Target, a Dabb family protein from Actinomycetes (possibly a single domain of it): MIKRVVLVRTDRPARIDDELARLAGLRGTVPCLRDIEVAADIGGRCLGYDRMFALSFGDAEDIAAWSDHPAHAPLRTTLLRDAELLVFEYRTPTIISQSDTKHLSY

Starting binder, an antibody Fv: VH: QVQLQQSGAELVRPGTSVKMSCKAAGYTFTDYYMGWIKQRPGHGLEWIGDIFPGYGEINYNEKFKVKATLTADTSSVTAYMQLSSLTSEDSAIYYCTRIYDTKENYWGQGTLVTVSA VL: DIVMTQSPSSLAMSVGQKVTLSCKSSQSLFDLLDGDILLAWYQQKPGQSPKMLVYFASKRHSGVPDRFIGSGSGTDFTLTISSVQAEDLADYFCQQDYSIPVTFGAGTKLELK

Computed backbone of the complex, before any changes:
Amino acid sequence: MIKRVVLVRTDRPARIDDELARLAGLRGTVPCLRDIEVAADIGGRCLGYDRMFALSFGDAEDIAAWSDHPAHAPLRTTLLRDAELLVFEYRTPTIISQSDTKHLSY
Amino acid sequence: QVQLQQSGAELVRPGTSVKMSCKAAGYTFTDYYMGWIKQRPGHGLEWIGDIFPGYGEINYNEKFKVKATLTADTSSVTAYMQLSSLTSEDSAIYYCTRIYDTKENYWGQGTLVTVSA
Amino acid sequence: DIVMTQSPSSLAMSVGQKVTLSCKSSQSLFDLLDGDILLAWYQQKPGQSPKMLVYFASKRHSGVPDRFIGSGSGTDFTLTISSVQAEDLADYFCQQDYSIPVTFGAGTKLELK
């Protein structure tokens, strides 16, 4: 499974929150999205990236299907116009071992 | 079928204002940005800005921020652009475009503005 | 602002010849959200509005003939017309929609000999 986590910073929260609410409303209705999570920061340590969404995909074919989904286009355009993003994508389940920790370097 | 029908040509004097329209059909007007692009002969294409009609949120090219005012009317399914304090440099063809997935994939037919003394 | 530089400014060709148009961006157009290159190509025939040919650097827009081939990576992009037809007489523009302000190349004018 592949998970994409997106942190969002914006000076236009009304537009962004509308798109995130639309995204949340798609949960369980889009086959290529195994899960959708939308959240707001509560810690106050996010450097202004105080909104988050996360998408769970089964595989790379599901990512390609999401790129073609009608809900994807307005989300992408709004984020590029009205927000700054940090994007983190990883494969699950992830196991961190002693050999893997040399790549993470604390 | 997506269609963008723009208002007719304008002949105007320097120092005046002009307001042009772009009537949309064939898609959900409130779900997509509408862009505006200036074309002068020999000067290529310049992006003026775009508007999201669902919220009336607007992005301007800094070069046009004082010159242009973008609005949209969801009840008439029409986007508008007003150009103020016209000079000869504002003489151009102005296009509206629908932005889909970061692509200006439908264009209006253009509105010719001629600023003449 | 992202500068889009096209070359050549004009080109005269015969029907059936292969044409390659160049576009360079002043920075990467790679979209971190979805991993696409936000570069498009447009055709504008005399007296007409621009028409999209290629999006995401290499994908043909619906209804665009197979002879139009977009390619490129990094900051260097090309539009190739594999066998020029008479109806391909037009101006060709590249465009980035990676960041505001959206910017276009100055264009390449394709003329037939």

The site is mostly helical. One part runs from A14 to R22 of the target, with R12 in a nearby loop, and another from W66 to D82, while strands contribute R4, V6, F53, L85 and V87. Numbering is sequential along each chain rather than by an antibody scheme. Binder residues are marked heavy or light, and unmarked residues belong to the target.

In the starting design, CDR-L1 surrounds R76 with the carboxylates of light D31, D34 and D36, and light L33 lies against a nonpolar patch that includes V6, L79 and L85. CDR-H3 reaches A73 and R76, heavy Y33 rests on T77, and CDR-H2 meets R12, R15, D18 and R81. All structures and outcomes here are computed predictions, untested by experiment. Each mutant is made from the running best and compared with it.

## Mutant 1: heavy Y33R + light L33I

With heavy Y33R + light L33I, predicted affinity falls. Before the substitutions, heavy Y33 in CDR-H1 packs on T77, while light L33 in CDR-L1 touches V6, R76, L79 and L85 and forms a backbone hydrogen bond to R4. The mutant cannot be placed reliably on the target, so its contacts are unknown. Arginine brings positive charge to an arginine-rich site, and isoleucine moves the side-chain branch closer to the backbone. Either could be responsible, and the starting design remains the running best.

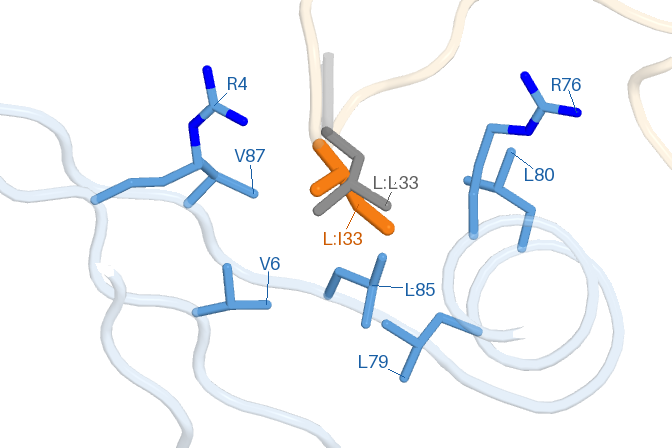
Light L33I near target R4, V6, R76, L79 and L85, with the old side chain in gray, the new one in orange and target residues in blue. The close-ups each come from a single predicted structure, whose polar contacts are dashed; the text follows the consensus of the predictions, so the two can differ.

## Mutant 2: heavy Y33W

Heavy Y33W alone is expected to hurt. The model again finds no dependable binding arrangement, leaving no new contact to compare with the tyrosine's packing on T77. Tryptophan is also aromatic, but it is bulkier and lacks the hydroxyl, so ring character alone seems insufficient here. The tyrosine stays.

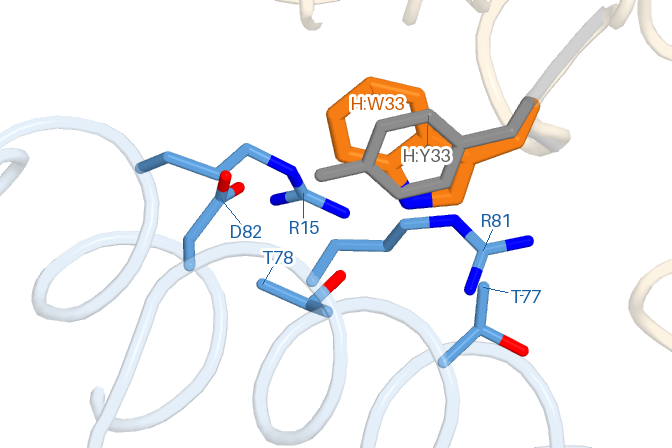
Heavy Y33W laid onto the earlier design's pose, beside target R15, T77, T78, R81 and D82.

## Mutant 3: heavy Y33P

Predicted affinity is lower with heavy Y33P. The proline makes no consistent contact with the target, so the packing on T77 is gone. In CDR-H3, heavy D101 leaves A73 and heavy K103 gains a salt bridge with D68. Proline is short and constrains the backbone, and together with the tryptophan result this suggests that the position needs something close to tyrosine's reach and shape. The running best is unchanged.

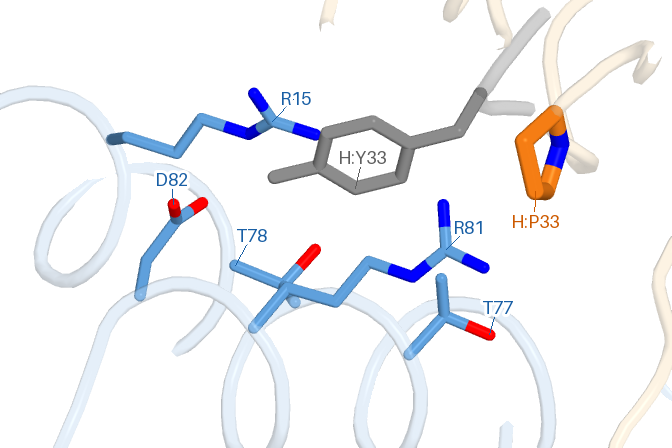
Heavy Y33P with target R15, T77, T78, R81 and D82.

## Mutant 4: light D31E

Light D31E raises predicted affinity. In CDR-L1, the aspartate forms a salt bridge with R76 and packs on L80, whereas the glutamate keeps only the packing. Heavy D101 also loses its salt bridge with R76, while heavy E57 gains one with R15 and heavy K103 comes to rest on D68. The extra methylene may suit the nonpolar L80 and ease the crowding of acidic groups around R76. This mutant becomes the running best.

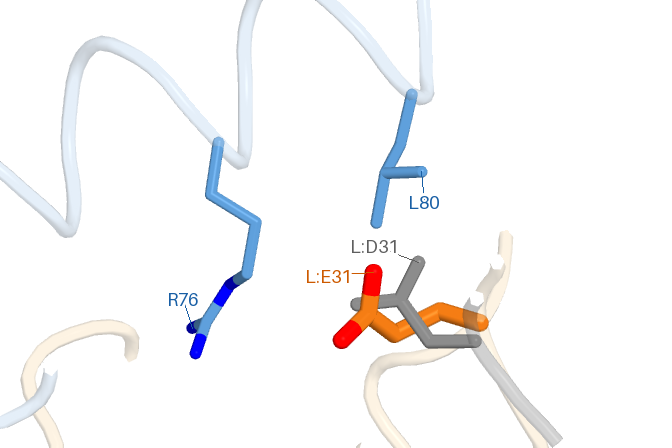
Light D31E beside target R76 and L80.

## Mutant 5: heavy K103D + light L32I

The pair heavy K103D + light L32I is expected to help. Heavy K103 in CDR-H3 packs on D68, but its aspartate replacement has no lasting contact with the target. In CDR-L1, light L32 only grazes L85 and V87, while the isoleucine settles against L85. Elsewhere, light Y55 gains a hydrogen bond to D68, light D36 gains one to S67, and heavy Y55 reaches A14.

Isoleucine may fit the strand surface more closely, and removing the lysine may free D68 for the light chain. Neither substitution is tested alone, so the credit cannot be assigned. Both are carried forward.

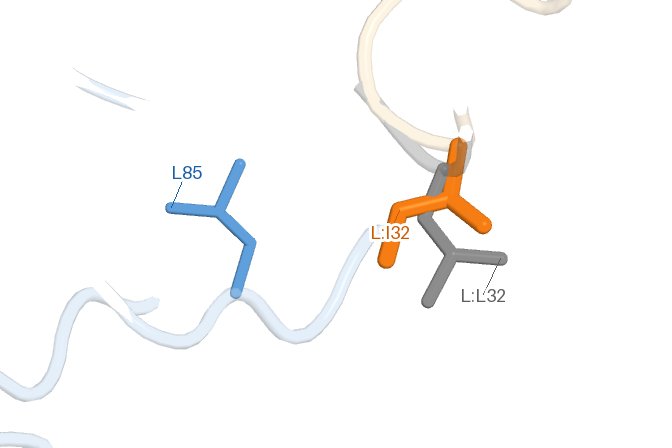
Light L32I against target L85.

## Mutant 6: light L33V + light F56Q

Predicted affinity falls sharply with light L33V + light F56Q. The valine retains the backbone hydrogen bond to R4 and the packing on R76 and L79, and it picks up L80, but it gives up the leucine's contacts with V6, H72 and L85. In CDR-L2, light F56 packs on S67 in the running best, whereas the glutamine only brushes S67, D68 and R76.

Light E31, I32 and D36 gain contacts, and heavy Y55 loses A14. Both substitutions remove nonpolar surface, which plausibly loosens the fit, although their effects cannot be separated. Neither is kept.

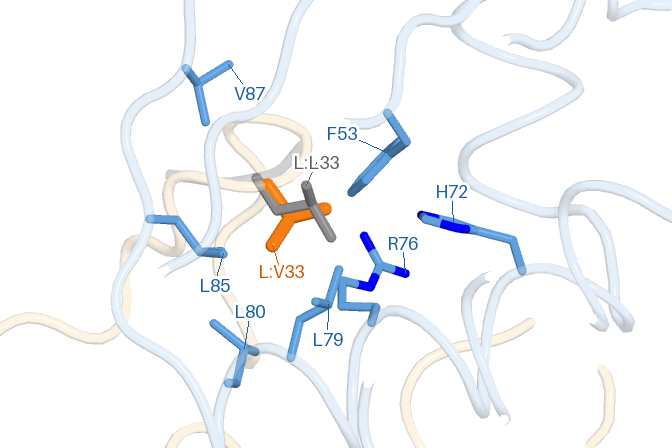
Light L33V among target F53, H72, R76, L79, L80, L85 and V87.

## Mutant 7: light Y55H

With light Y55H, predicted affinity is much lower. This framework tyrosine, next to CDR-L2, both packs on D68 and hydrogen bonds to it, while the histidine holds no stable contact with the target. The hydrogen bond from light D36 to S67 also disappears, as does the packing of heavy D31 on R22 and of heavy Y55 on A14. Histidine can donate a hydrogen bond, but it is probably too short to stand in for the tyrosine hydroxyl. The substitution is dropped.

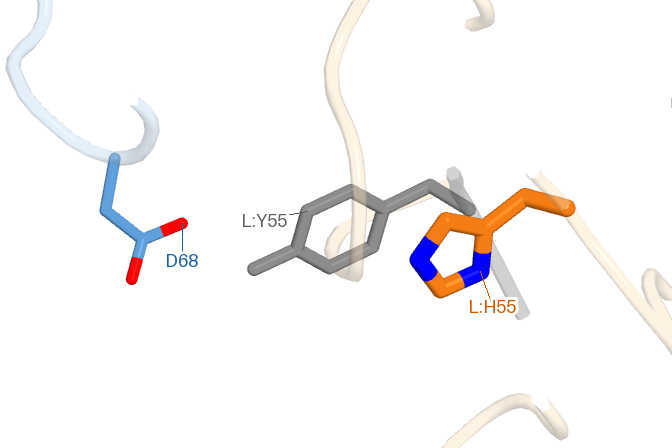
Light Y55H near target D68.

## Mutant 8: light Y55M

Light Y55M is expected to hurt considerably. Methionine is long and flexible but has no hydrogen-bond donor in its side chain, and it too fails to engage D68. Light I32 gains V87 and light D36 regains a salt bridge with R76. However, heavy D31 leaves R22, and heavy Y33 loses the hydrogen bonds it makes to R15 and T78 in the running best. Both replacements of light Y55 point to a need for a donor held far enough out to meet D68, and the tyrosine is retained.

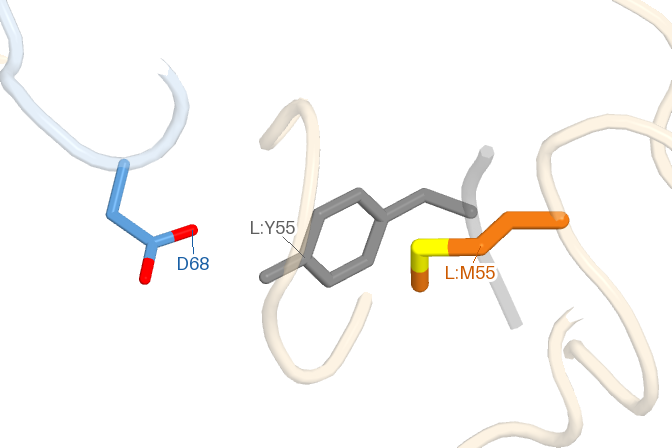
Light Y55M near target D68.

## Mutant 9: heavy F52Y + light D34Y

Combining heavy F52Y + light D34Y lowers predicted affinity steeply. Heavy F52 in CDR-H2 packs on R15. Light D34 in CDR-L1 forms salt bridges with R4 and R76, and it packs on and hydrogen bonds to H72. No trustworthy complex emerges for the mutant. Replacing a small acid between basic residues with a large neutral ring seems the likelier cause, but the added hydroxyl at heavy position 52 cannot be ruled out. The running best stands.

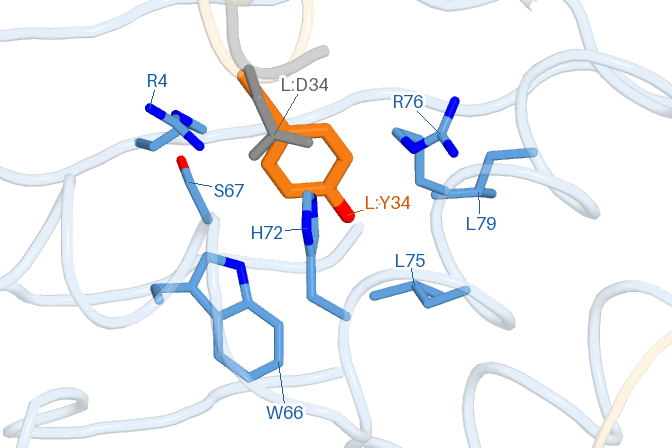
Light D34Y among target R4, W66, S67, H72, R76 and L79.

## Mutant 10: heavy Y32K

Predicted affinity falls with heavy Y32K. The CDR-H1 tyrosine packs on P74, whereas the lysine hydrogen bonds to the backbone of P70. Heavy Y33 and heavy F52 gain contact with P74, but the heavy chain's hold on the other helical segment thins: heavy D31 leaves R22, heavy F52 leaves R15 and heavy Y55 leaves A14. Aromatic rings pack well on proline, and this one may help position the heavy-chain loops. The lysine is not carried forward.

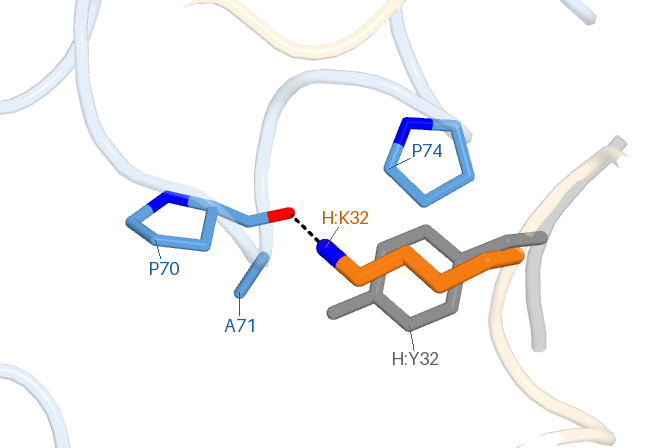
Heavy Y32K beside target P70, A71 and P74.

## Mutant 11: light L33W

Light L33W brings a large drop in predicted affinity. The leucine fits among V6, H72, R76, L79 and L85, but with tryptophan the model cannot settle on a bound structure. The indole is probably too large for this space. The isoleucine and valine mutants also fare worse, each alongside a second substitution, which is consistent with a preference for leucine's size and shape. Leucine remains.

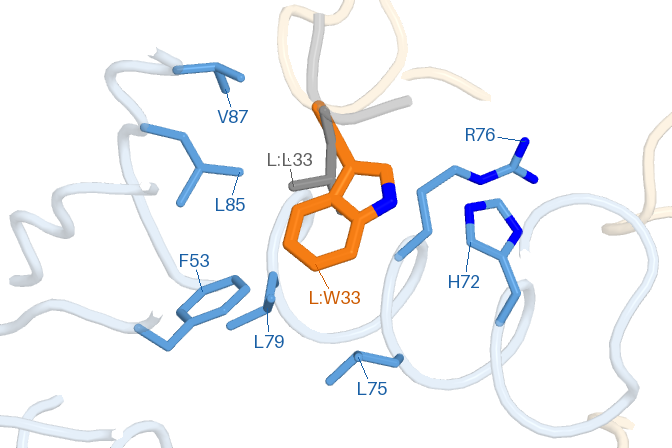
Light L33W among target F53, H72, L75, R76, L79, L85 and V87.

## Mutant 12: light E31D

For light E31D, which restores the starting residue, predicted affinity is far lower. The glutamate packs on L80, while the aspartate touches both L80 and R76 without recovering its original salt bridge. Heavy Y32 gains P70 and light L38 gains R76, but heavy F52 and heavy Y55 both lose R15, and heavy Y55 also loses A14. The shorter side chain may shift the whole Fv at the expense of CDR-H2. Glutamate is thus favored in both backgrounds tested, and it stays.

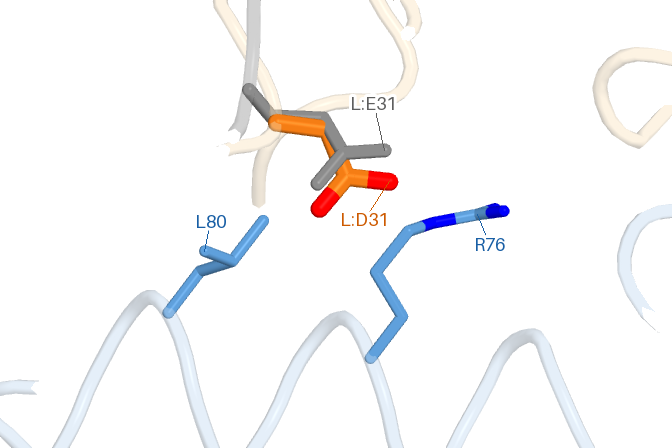
Light E31D beside target R76 and L80.

## Mutant 13: light D36N

With light D36N, predicted affinity rises. In the running best, this CDR-L1 aspartate hydrogen bonds to S67 and no longer pairs with R76. Asparagine keeps that hydrogen bond, while heavy Y32 gains packing on P70 and light F56 on R76. An unpaired carboxylate is costly at an interface, particularly close to the acidic D68 and the loop's other acids, so removing the charge may account for the gain. The mutant becomes the running best.

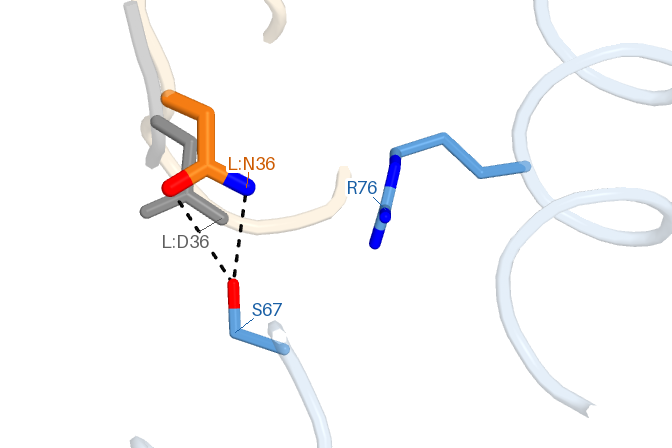
Light D36N with target S67 and R76.

## Mutant 14: light E31W

Light E31W is expected to hurt badly. Where the glutamate touches only L80, the tryptophan spreads over R76, L79, L80 and L85, and light I32 and light L38 gain packing too. In exchange, light L33 loses H72, heavy D31 loses R22 and heavy Y55 loses A14. As with aspartate in mutant 12, added contact with R76 coincides with losses on the heavy side, suggesting that a local gain disturbs the overall seating. The glutamate is kept.

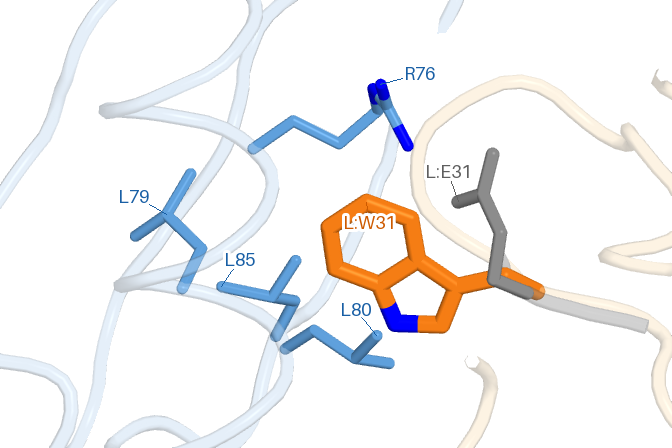
Light E31W against target R76, L79, L80 and L85.

## Mutant 15: light N36T

Light N36T leaves predicted affinity essentially unchanged. The asparagine's hydrogen bond to S67 gives way to a glancing contact from the threonine. That bond therefore seems to contribute little, which fits the idea that the benefit in mutant 13 comes from removing the charge. The running best keeps its asparagine.

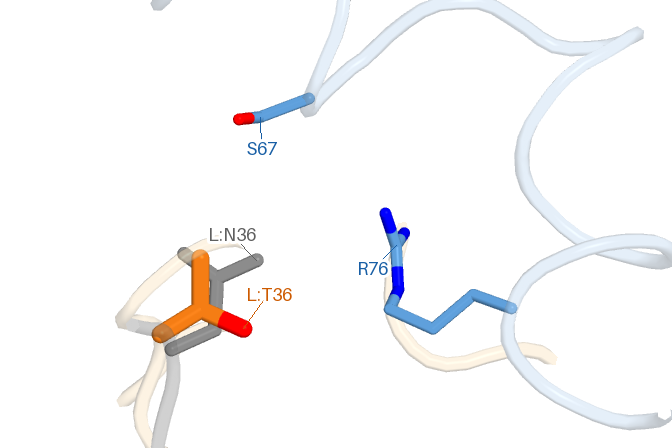
Light N36T with target S67 and R76.

## The final design

The best design overall is mutant 13, which carries heavy K103D + light D31E + light L32I + light D36N. Its predicted affinity is much higher than that of the starting design, and its interface is modelled with confidence.

Final sequence: VH: QVQLQQSGAELVRPGTSVKMSCKAAGYTFTDYYMGWIKQRPGHGLEWIGDIFPGYGEINYNEKFKVKATLTADTSSVTAYMQLSSLTSEDSAIYYCTRIYDTDENYWGQGTLVTVSA VL: DIVMTQSPSSLAMSVGQKVTLSCKSSQSLFEILDGNILLAWYQQKPGQSPKMLVYFASKRHSGVPDRFIGSGSGTDFTLTISSVQAEDLADYFCQQDYSIPVTFGAGTKLELK

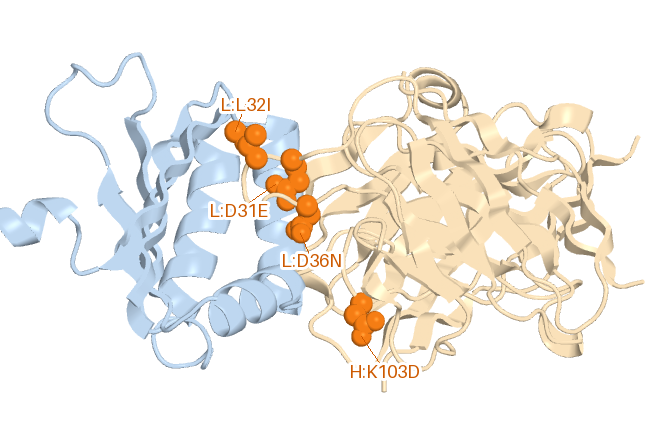
The whole final complex, with the target in pale blue, the binder in pale orange and the side chains that differ from the start as orange spheres.

## What the predictions favor

On the light chain, the predictions favor a closely fitted CDR-L1. Light L33 supplies a medium-sized aliphatic side chain to the space lined by V6, H72, R76, L79 and L85, and light D34 places a small acid between R4, H72 and R76. Light position 31 prefers glutamate against L80, and light position 36 does well with a small, neutral polar residue near S67. The framework residue light Y55 provides a ring and hydroxyl for D68, which also pairs with light K59. Light I32 on L85 and heavy D103 are supported only as a pair.

On the heavy chain, tyrosines are favored at heavy position 32, over P70 and P74, and at heavy position 33, which packs on T77 and hydrogen bonds to R15 and T78. In CDR-H2, heavy F52 and Y55 cover R15, heavy D50 pairs with R81, and heavy E57 pairs with R12 and R15 despite lying close to the like-charged D82. None of these CDR-H2 residues is varied alone.

The predictions argue against tryptophan at light positions 31 and 33 or heavy position 33, against replacing the contacting tyrosines at heavy positions 32 and 33 or light position 55, and against aspartate at light positions 31 and 36. Although the site is rich in arginine, it appears to reward a few well-placed acids over a dense cluster, and extra local packing is not expected to help when it costs the heavy chain its hold on A14, R15 or R22.